Nanobody variants against antirestriction protein YubI

Target, bacterial antirestriction protein YubI: MYHARQTMLNVEESDRLSFLPDLFGNDFLAGEMQVYALAEKHITDYCGGFWHFIRIPEGGGYMMPDGDRFHLTNPDNWFDRSVSADAAGVIITALAINRRIWLHHERGDAALIRHLMLRESQLWNFIDSHDECAAIYAALD

Starting nanobody binder, numbered sequentially along the chain: QVQLQESGGGLVQAGGSLRLSCAASGSISDIYRWTWYRQAPGKQREWVATMVKSGKIKYASSVEGRFTLSRDNAKNTVYLQMNSLKPEDTAVYYCNLRLIGFAYWGQGTQVTVSS

Computed backbone of the complex, before any changes:
């Protein structure tokens, strides 16, 4: 499963330089750091590692930690479950995009806000068709 | 600001029906997801049903065929029709409204199903 999905959606090495700006716009360095900070906060026993860049066919994408399964917690909504690496990546990326939207909303950067809102919408449409959508909803709501 | 008001909970015999409402008020922009959750004592919050902006609806397997989610756009209200209720459906039911960048919760409404 992972290999087939990774082969079809995972970016090639030459495309990795464009992925983050495509996802986060001009905010991409802060966006990437936000993902790692949220991983530290929400993934139990997180110890870093490689992150895959996964493009969504309809547009946008997400970052995904290398591994099989991850134990995520969110004290704000009492989420406490193990999910696949793919679901973990979707959850962490969605949280990151949301936090970047909030920051730029207060700063009034309208063009960047519109870009991030588009990426958030594309990711949530992907979530709606995901096999683990119930767990992803619970983690994010 | 958006405020959510759930209503329609109560005590009902097994096999009976209830209709929950979640009305949204305040400054509402692009709403794109309405979700019901429920939480029984001592248990983790459970996803029940979601309606996305397009009108597509998904249900948890435990309620599919018994619960129906619908929306009245003029009233900014979603309804959860709960039929063939079982004691296992006893919980506080929470409405969640997702906008781009924001989510809001109601305070919950108690549903108690007696055998």
């Amino acid at each position: 499963m992972y290999h087939a999905r990774q082969t079809m959606l995972n970016v090639e090495e030459s495309d990795r330089l464009s992925f983050l700006p495509d996802l986060f716009g001009n905010d991409f360095l802060a966006g990437e750091m936000q993902v790692y900070a949220l991983a530290e906060k929400h993934i139990t026993d997180y110890c870093g590692g490689f992150w895959h860049f996964i493009r969504i066919p309809e547009g946008g994408g997400y970052m995904m930690p290398d591994g099989d399964r991850f134990h995520l917690t969110n004290p704000d909504n009492w989420f406490d479950r193990s999910v696949s690496a793919d679901a973990a990546g979707v959850i962490i990326t969605a949280l990151a995009i949301n936090r970047r939207i909030w920051l730029h909303h207060e700063r009034g950067d309208a063009a960047l806000i519109r870009h991030l809102m588009l990426r958030e919408s594309q990711l949530w449409n992907f979530i709606d068709s995901h096999d683990e959508c119930a767990a992803i909803y619970a983690a994010l709501d | 600001q958006v405020q959510l008001q759930e209503s329609g909970g109560g005590l009902v015999q097994a096999g009976g029906s209830l209709r929950l409402s979640c009305a949204a008020s305040g400054s509402i922009s692009d709403i794109y997801r309405w979700t019901w959750y429920r939480q029984a004592p001592g248990k983790q919050r459970e996803w029940v049903a979601t309606m996305v902006k397009s009108g597509k609806i998904k249900y948890a397997s435990s309620v599919e065929g018994r619960f129906t989610l619908s929306r009245d756009n003029a009233k900014n209200t979603v309804y959860l029709q709960m039929n063939s209720l079982k004691p296992e459906d006893t919980a506080v039911y929470y409405c969640n409204l997702r906008l781009i960048g924001f989510a809001y919760w109601g305070q919950g409404t108690q549903v108690t199903v007696s055998s």

All structures and binding outcomes were predicted from modeled complexes, and none was measured.

1. For Y32G with N96R, the predicted binding verdict was unfavorable. Binder Tyr32 in CDR1 had rested against target Trp124, and Asn96 in CDR3 against target Asp141. The mutant could not be placed reliably, perhaps because glycine removed an aromatic contact or arginine crowded Asp141. The starting design remained the running best.

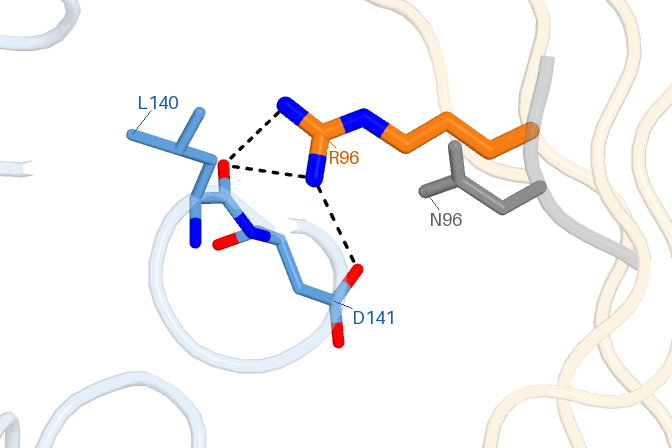
N96R beside target Leu140 and Asp141, with the old side chain gray, the new one orange and target residues blue. Dashes in these pictures mark polar contacts in a single prediction; the text counts only contacts that most of the models share.

2. Swapping in G101P and F102M, both in CDR3, gave a much stronger predicted binder. The Gly101 backbone had hydrogen-bonded to target Asn98, Trp102 and Glu120. Proline kept only the Asn98 bond but lay against target Ile101 and Trp102, while methionine preserved phenylalanine's contact with Trp102. Elsewhere, binder Arg45 reached the target Asp141 backbone, Ile100 met target Glu120, and Tyr32 left Trp124. A stiffer loop covering nonpolar helix surface may explain the gain. Both changes were carried forward.

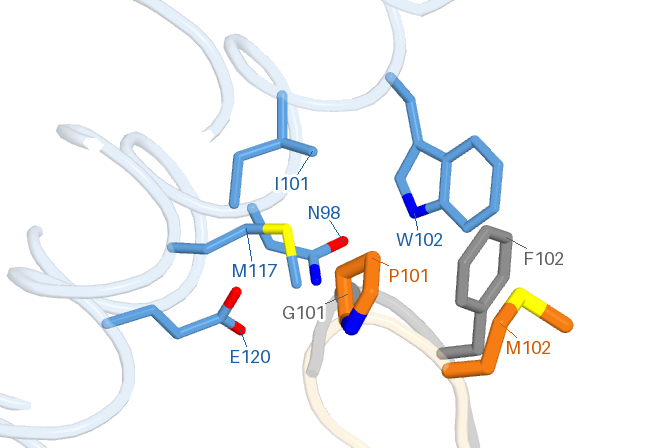
G101P and F102M with target Asn98, Ile101, Trp102, Met117 and Glu120.

3. For the R33N, T50Y and I100R mutant, predicted binding deteriorated sharply. Binder Arg33 in CDR1 had lain against target Trp124 and formed a salt bridge with Asp128. Thr50 in CDR2 had grazed target Tyr137, and Ile100 in CDR3 had contacted Glu120 and Trp124. No dependable complex emerged, so lost charge and added bulk could not be separated as causes.

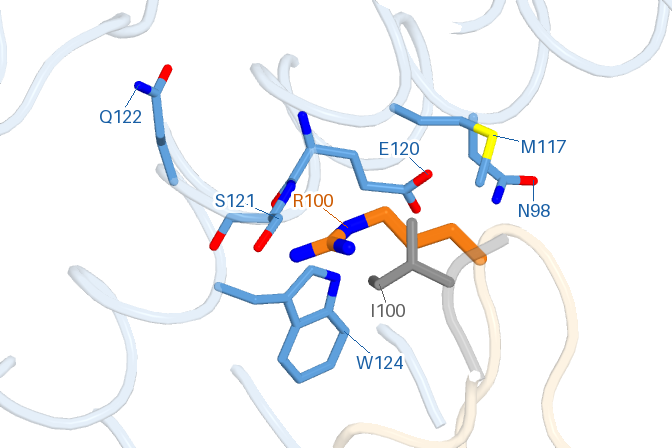
I100R, overlaid on the earlier pose, near target Met117, Glu120, Ser121 and Trp124.

4. As for Y32L with A103K, the binder was predicted to bind better. Neither position had held a stable contact in the running best. Leu32 now lay against target Trp124, and Lys103 in CDR3 hydrogen-bonded to the backbone of target Leu140 and Asp141, plausibly suiting that acidic chain end. Binder Val52 also gained contact with target Asp128. This mutant became the running best.

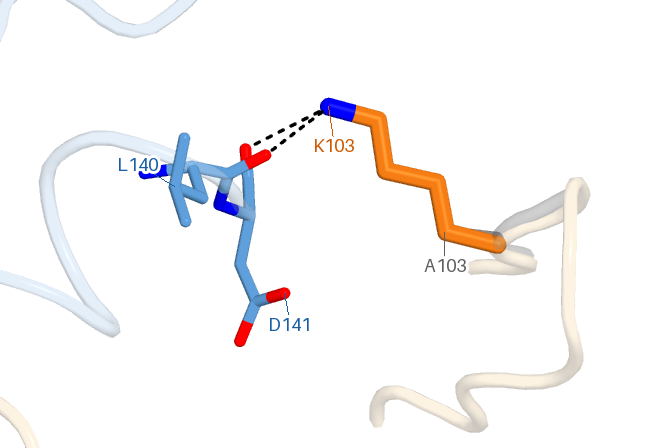
A103K beside target Leu140 and Asp141.

5. N96R with K103N was annotated as probably a much worse binder. Both CDR3 residues had touched target Asp141, with Lys103 also supplying backbone hydrogen bonds. The mutant's placement was uncertain. Moving the positive charge to position 96 evidently did not compensate for losing the lysine, and arginine may itself have fitted poorly.

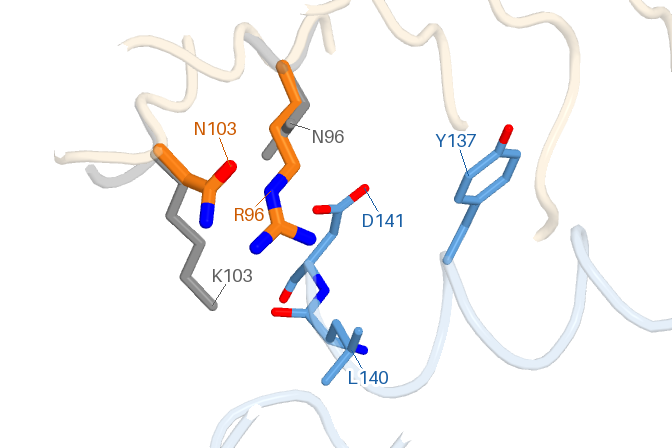
K103N and N96R, overlaid on the earlier pose, with target Tyr137, Leu140 and Asp141.

6. Introduced together, R33Q, I100V and P101G severely compromised predicted affinity. Binder Arg33 had engaged target Trp124, Asp128 and Tyr137. Ile100 had covered target Met117, Glu120 and Ser121, and Pro101 had covered Ile101 and Trp102. No trustworthy arrangement was found, possibly because glutamine lacked the charge and glycine loosened the loop.

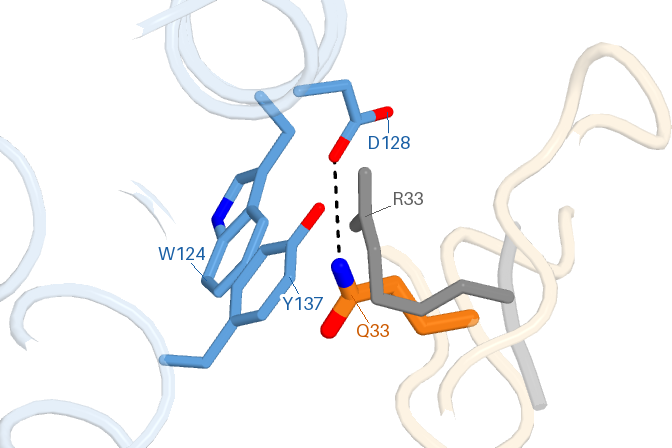
R33Q with target Trp124, Asp128 and Tyr137.

7. For I57L with I100V, the predicted verdict was neutral. Binder position 57 in CDR2 made no lasting target contact with either residue. Valine retained isoleucine's contacts with target Met117, Glu120 and Ser121, suggesting that a smaller branched side chain sufficed and had not driven the loss in mutant 6. The running best was unchanged.

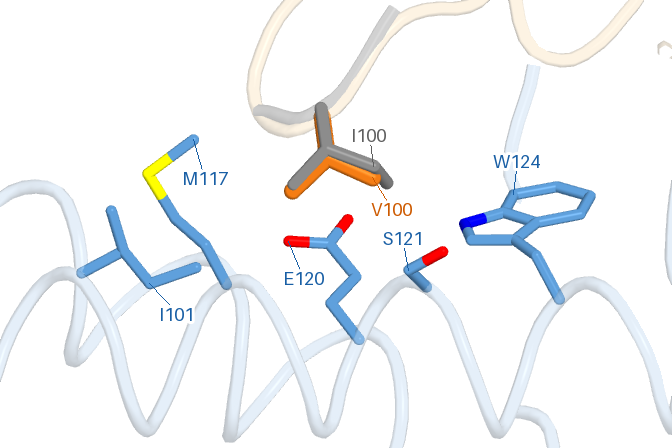
I100V with target Ile101, Met117, Glu120, Ser121 and Trp124.

8. Swapping in R33D and M102L gave a far weaker predicted binder. Aspartate put a negative charge where binder Arg33 had paired with target Asp128, and leucine replaced the flexible methionine against target Trp102. Charge repulsion was a plausible cause, but the modeled complex was too uncertain to show it.

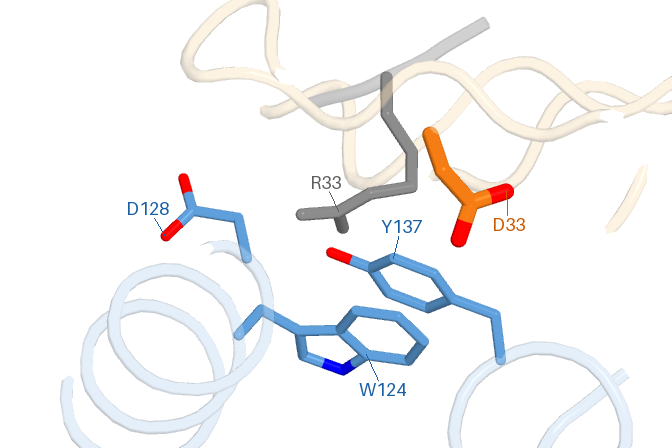
R33D with target Trp124, Asp128 and Tyr137.

9. For the R33S, N96L and I100N mutant, predicted binding fell steeply, and no reliable binding mode remained. Serine lacked the reach and charge of binder Arg33, leucine placed a nonpolar group by target Asp141, and asparagine put a polar one by target Met117. Any of these could have contributed.

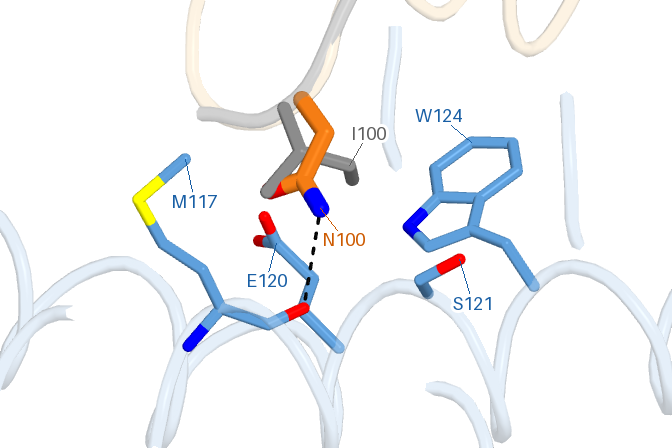
I100N with target Met117, Glu120, Ser121 and Trp124.

10. As for S29E, T50S and K56E, the binder was predicted to bind better. Binder positions 29 in CDR1 and 56 in CDR2 had no persistent target contact before or after, and Ser50 only brushed target Tyr137, against which threonine had rested. Binder Arg33 switched its salt bridge from target Asp128 to Asp141. The contacts did not clearly explain the gain. All three changes entered the running best.

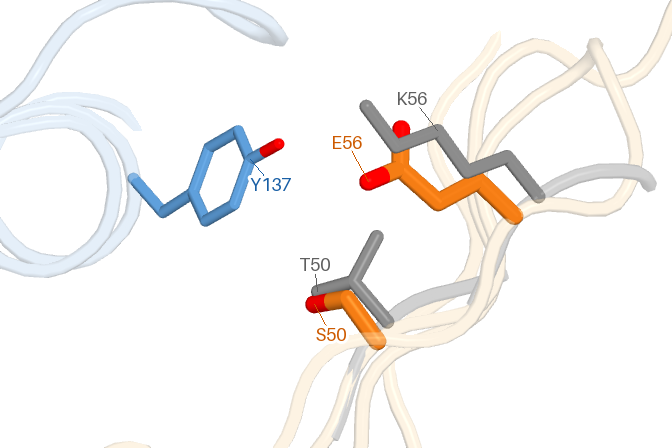
T50S and K56E, shown with target Tyr137.

11. L32F with I100V and P101N was marked as probably a much worse binder. Phe32 maintained the contact with target Trp124, but Val100 only skimmed target Met117. Asn101 lost the backbone hydrogen bond to target Asn98 and scarcely reached Ile101 and Trp102. Since valine had been tolerated in mutant 7, losing proline was the likelier reason that CDR3 loosened its hold.

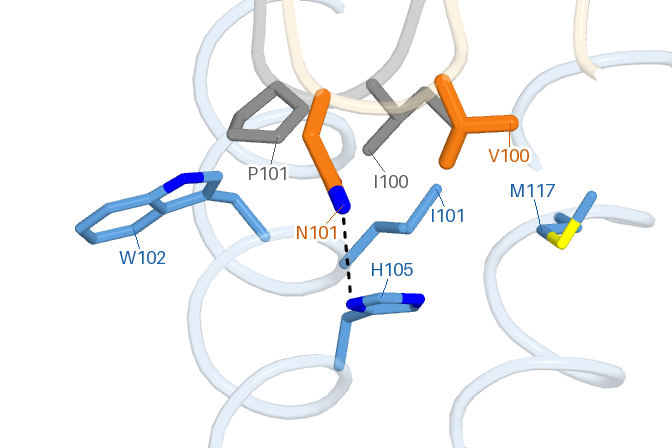
I100V and P101N, with the old binder overlaid on the new pose, near target Ile101, Trp102, His105 and Met117.

12. Introduced into the binder, R33Y and K103W greatly reduced predicted affinity. Arg33 had formed a salt bridge with target Asp141, and Lys103 had hydrogen-bonded to the backbone there. The mutant had no well-defined position on the target, consistent with bulky, uncharged rings being poor partners for this acidic site.

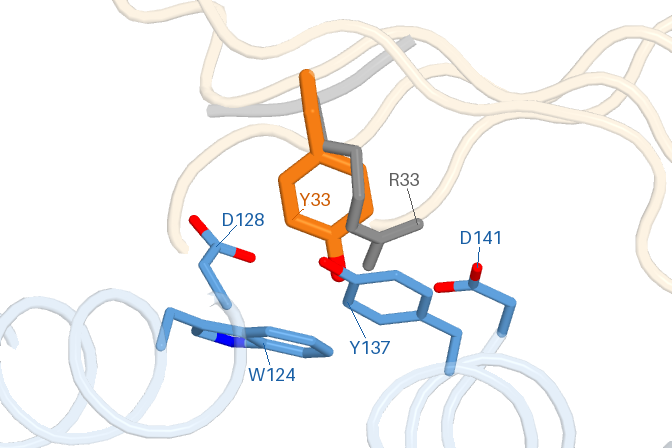
R33Y, overlaid on the earlier pose, with target Trp124, Asp128, Tyr137 and Asp141.

13. For R33H with M102F, the predicted verdict was strongly unfavorable. His33 still touched target Trp124 and Tyr137, but a hydrogen bond to Asp128 replaced the salt bridge to Asp141. Phe102, like methionine, contacted target Trp102. Binder Lys53 and Lys58 gained contacts with target Ser121 and Tyr137, respectively, while Asn96 left Asp141. A weaker hold on Asp141 may have mattered, although the return to phenylalanine could also have contributed.

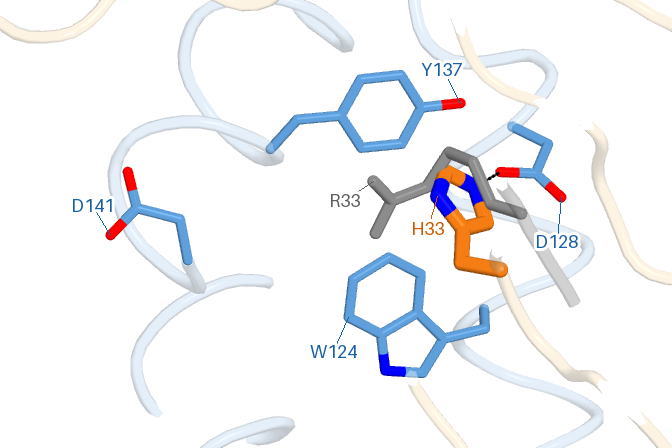
R33H with target Trp124, Asp128, Tyr137 and Asp141.

14. Swapping in L32A and S50G left predicted binding about level with the running best. The smaller residues gave up contact with target Trp124 and the slight touch on Tyr137. Binder Arg33 returned its salt bridge to target Asp128 and hydrogen-bonded to Asn125, and the Lys53 backbone bonded to Asp128, while Ile100 lost target Met117 and Ser121. Gains and losses may have balanced. Neither change was retained.

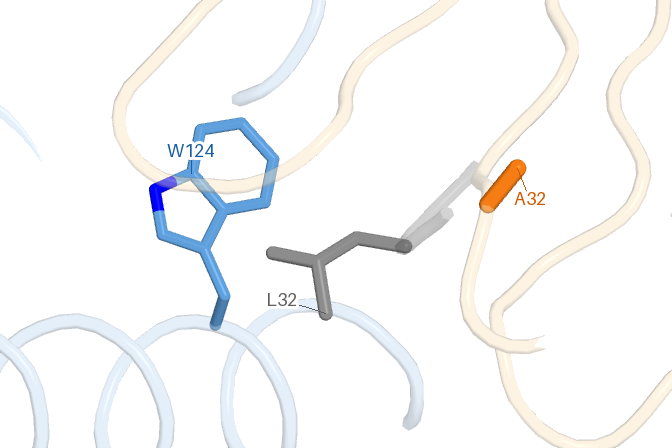
L32A beside target Trp124.

15. For the R33T, R98W and P101E mutant, predicted binding deteriorated greatly. Both binder arginines had lain against target Trp124 and formed salt bridges with Asp141, and Arg98 in CDR3 had also bonded to the Leu140 backbone. Glutamate brought charge to the nonpolar patch covered by Pro101. No credible complex was obtained, leaving the individual effects unresolved.

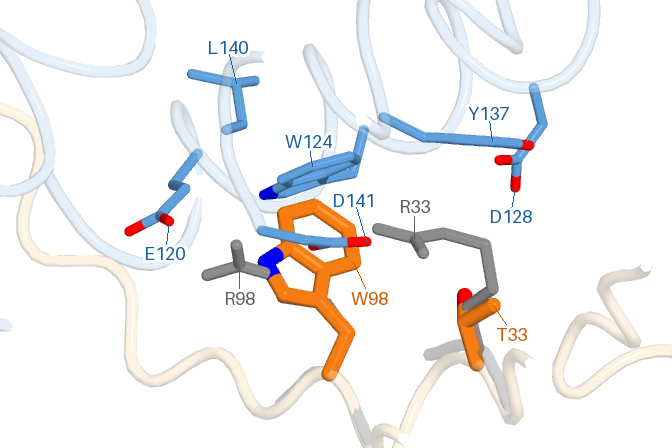
R98W and R33T, overlaid on the earlier pose, with target Trp124, Asp128, Tyr137, Leu140 and Asp141.

16. As for I100H with K103M, the binder was predicted to bind much worse and could not be positioned with certainty. Histidine may have fitted poorly against target Met117, Glu120 and Ser121. Methionine approximated lysine's length but lacked the amine to hydrogen-bond with the backbone of target Leu140 and Asp141.

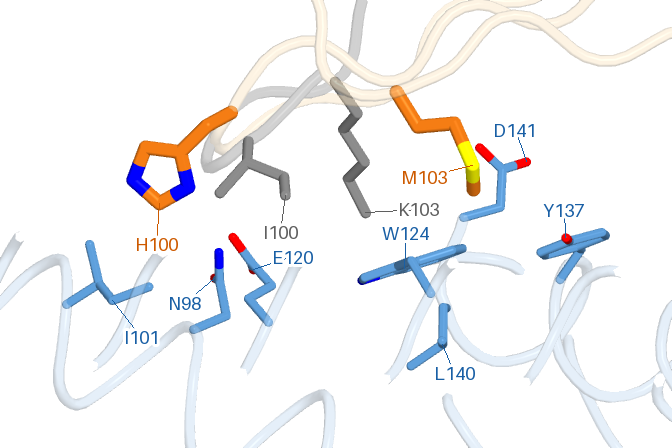
I100H and K103M with target Ile101, Glu120, Trp124, Leu140 and Asp141.

The best design overall was mutant 10, carrying S29E, Y32L, T50S, K56E, G101P, F102M and A103K. It was predicted to bind far better than the starting design, with a confidently modeled interface.

Final sequence: QVQLQESGGGLVQAGGSLRLSCAASGSIEDILRWTWYRQAPGKQREWVASMVKSGEIKYASSVEGRFTLSRDNAKNTVYLQMNSLKPEDTAVYYCNLRLIPMKYWGQGTQVTVSS

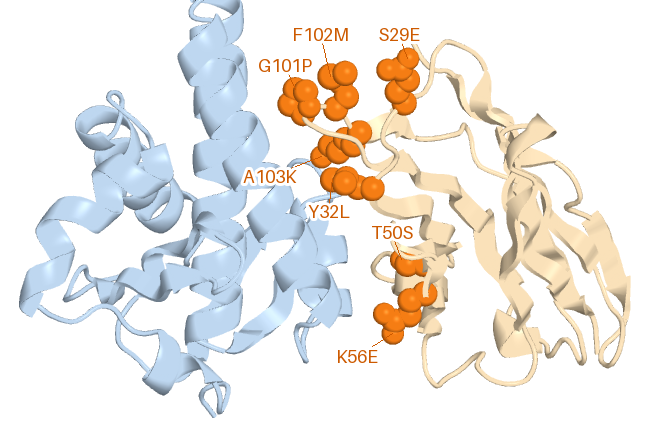
The whole final complex, with the target pale blue, the binder pale orange and side chains differing from the start as orange spheres.

The predictions favored long, positively charged side chains around the target's acidic end. Binder Arg33 and Arg98 paired with Asp141 while lying against Trp124, and Lys103 bonded to the backbone of Leu140 and Asp141. Every mutant replacing one of these fared much worse, although each also carried other changes. Binder Asn96 and framework Tyr37 and Trp105 completed this site, and framework Trp47 covered target Ala134 and Tyr137. These framework residues were never varied.

Against the target helices, the predictions favored a nonpolar CDR3 tip: isoleucine or valine at 100 by Met117, proline at 101 against Ile101 and Trp102, and methionine at 102 against Trp102. Binder positions 32 and 50 tolerated small residues when changed together, and the noncontacting positions 29 and 56 accepted glutamate. The patterns to avoid, all inferred from combined changes, were loss of positive charge at 33, 98 or 103, arginine at 96, polar or charged residues at 100, and replacement of Pro101.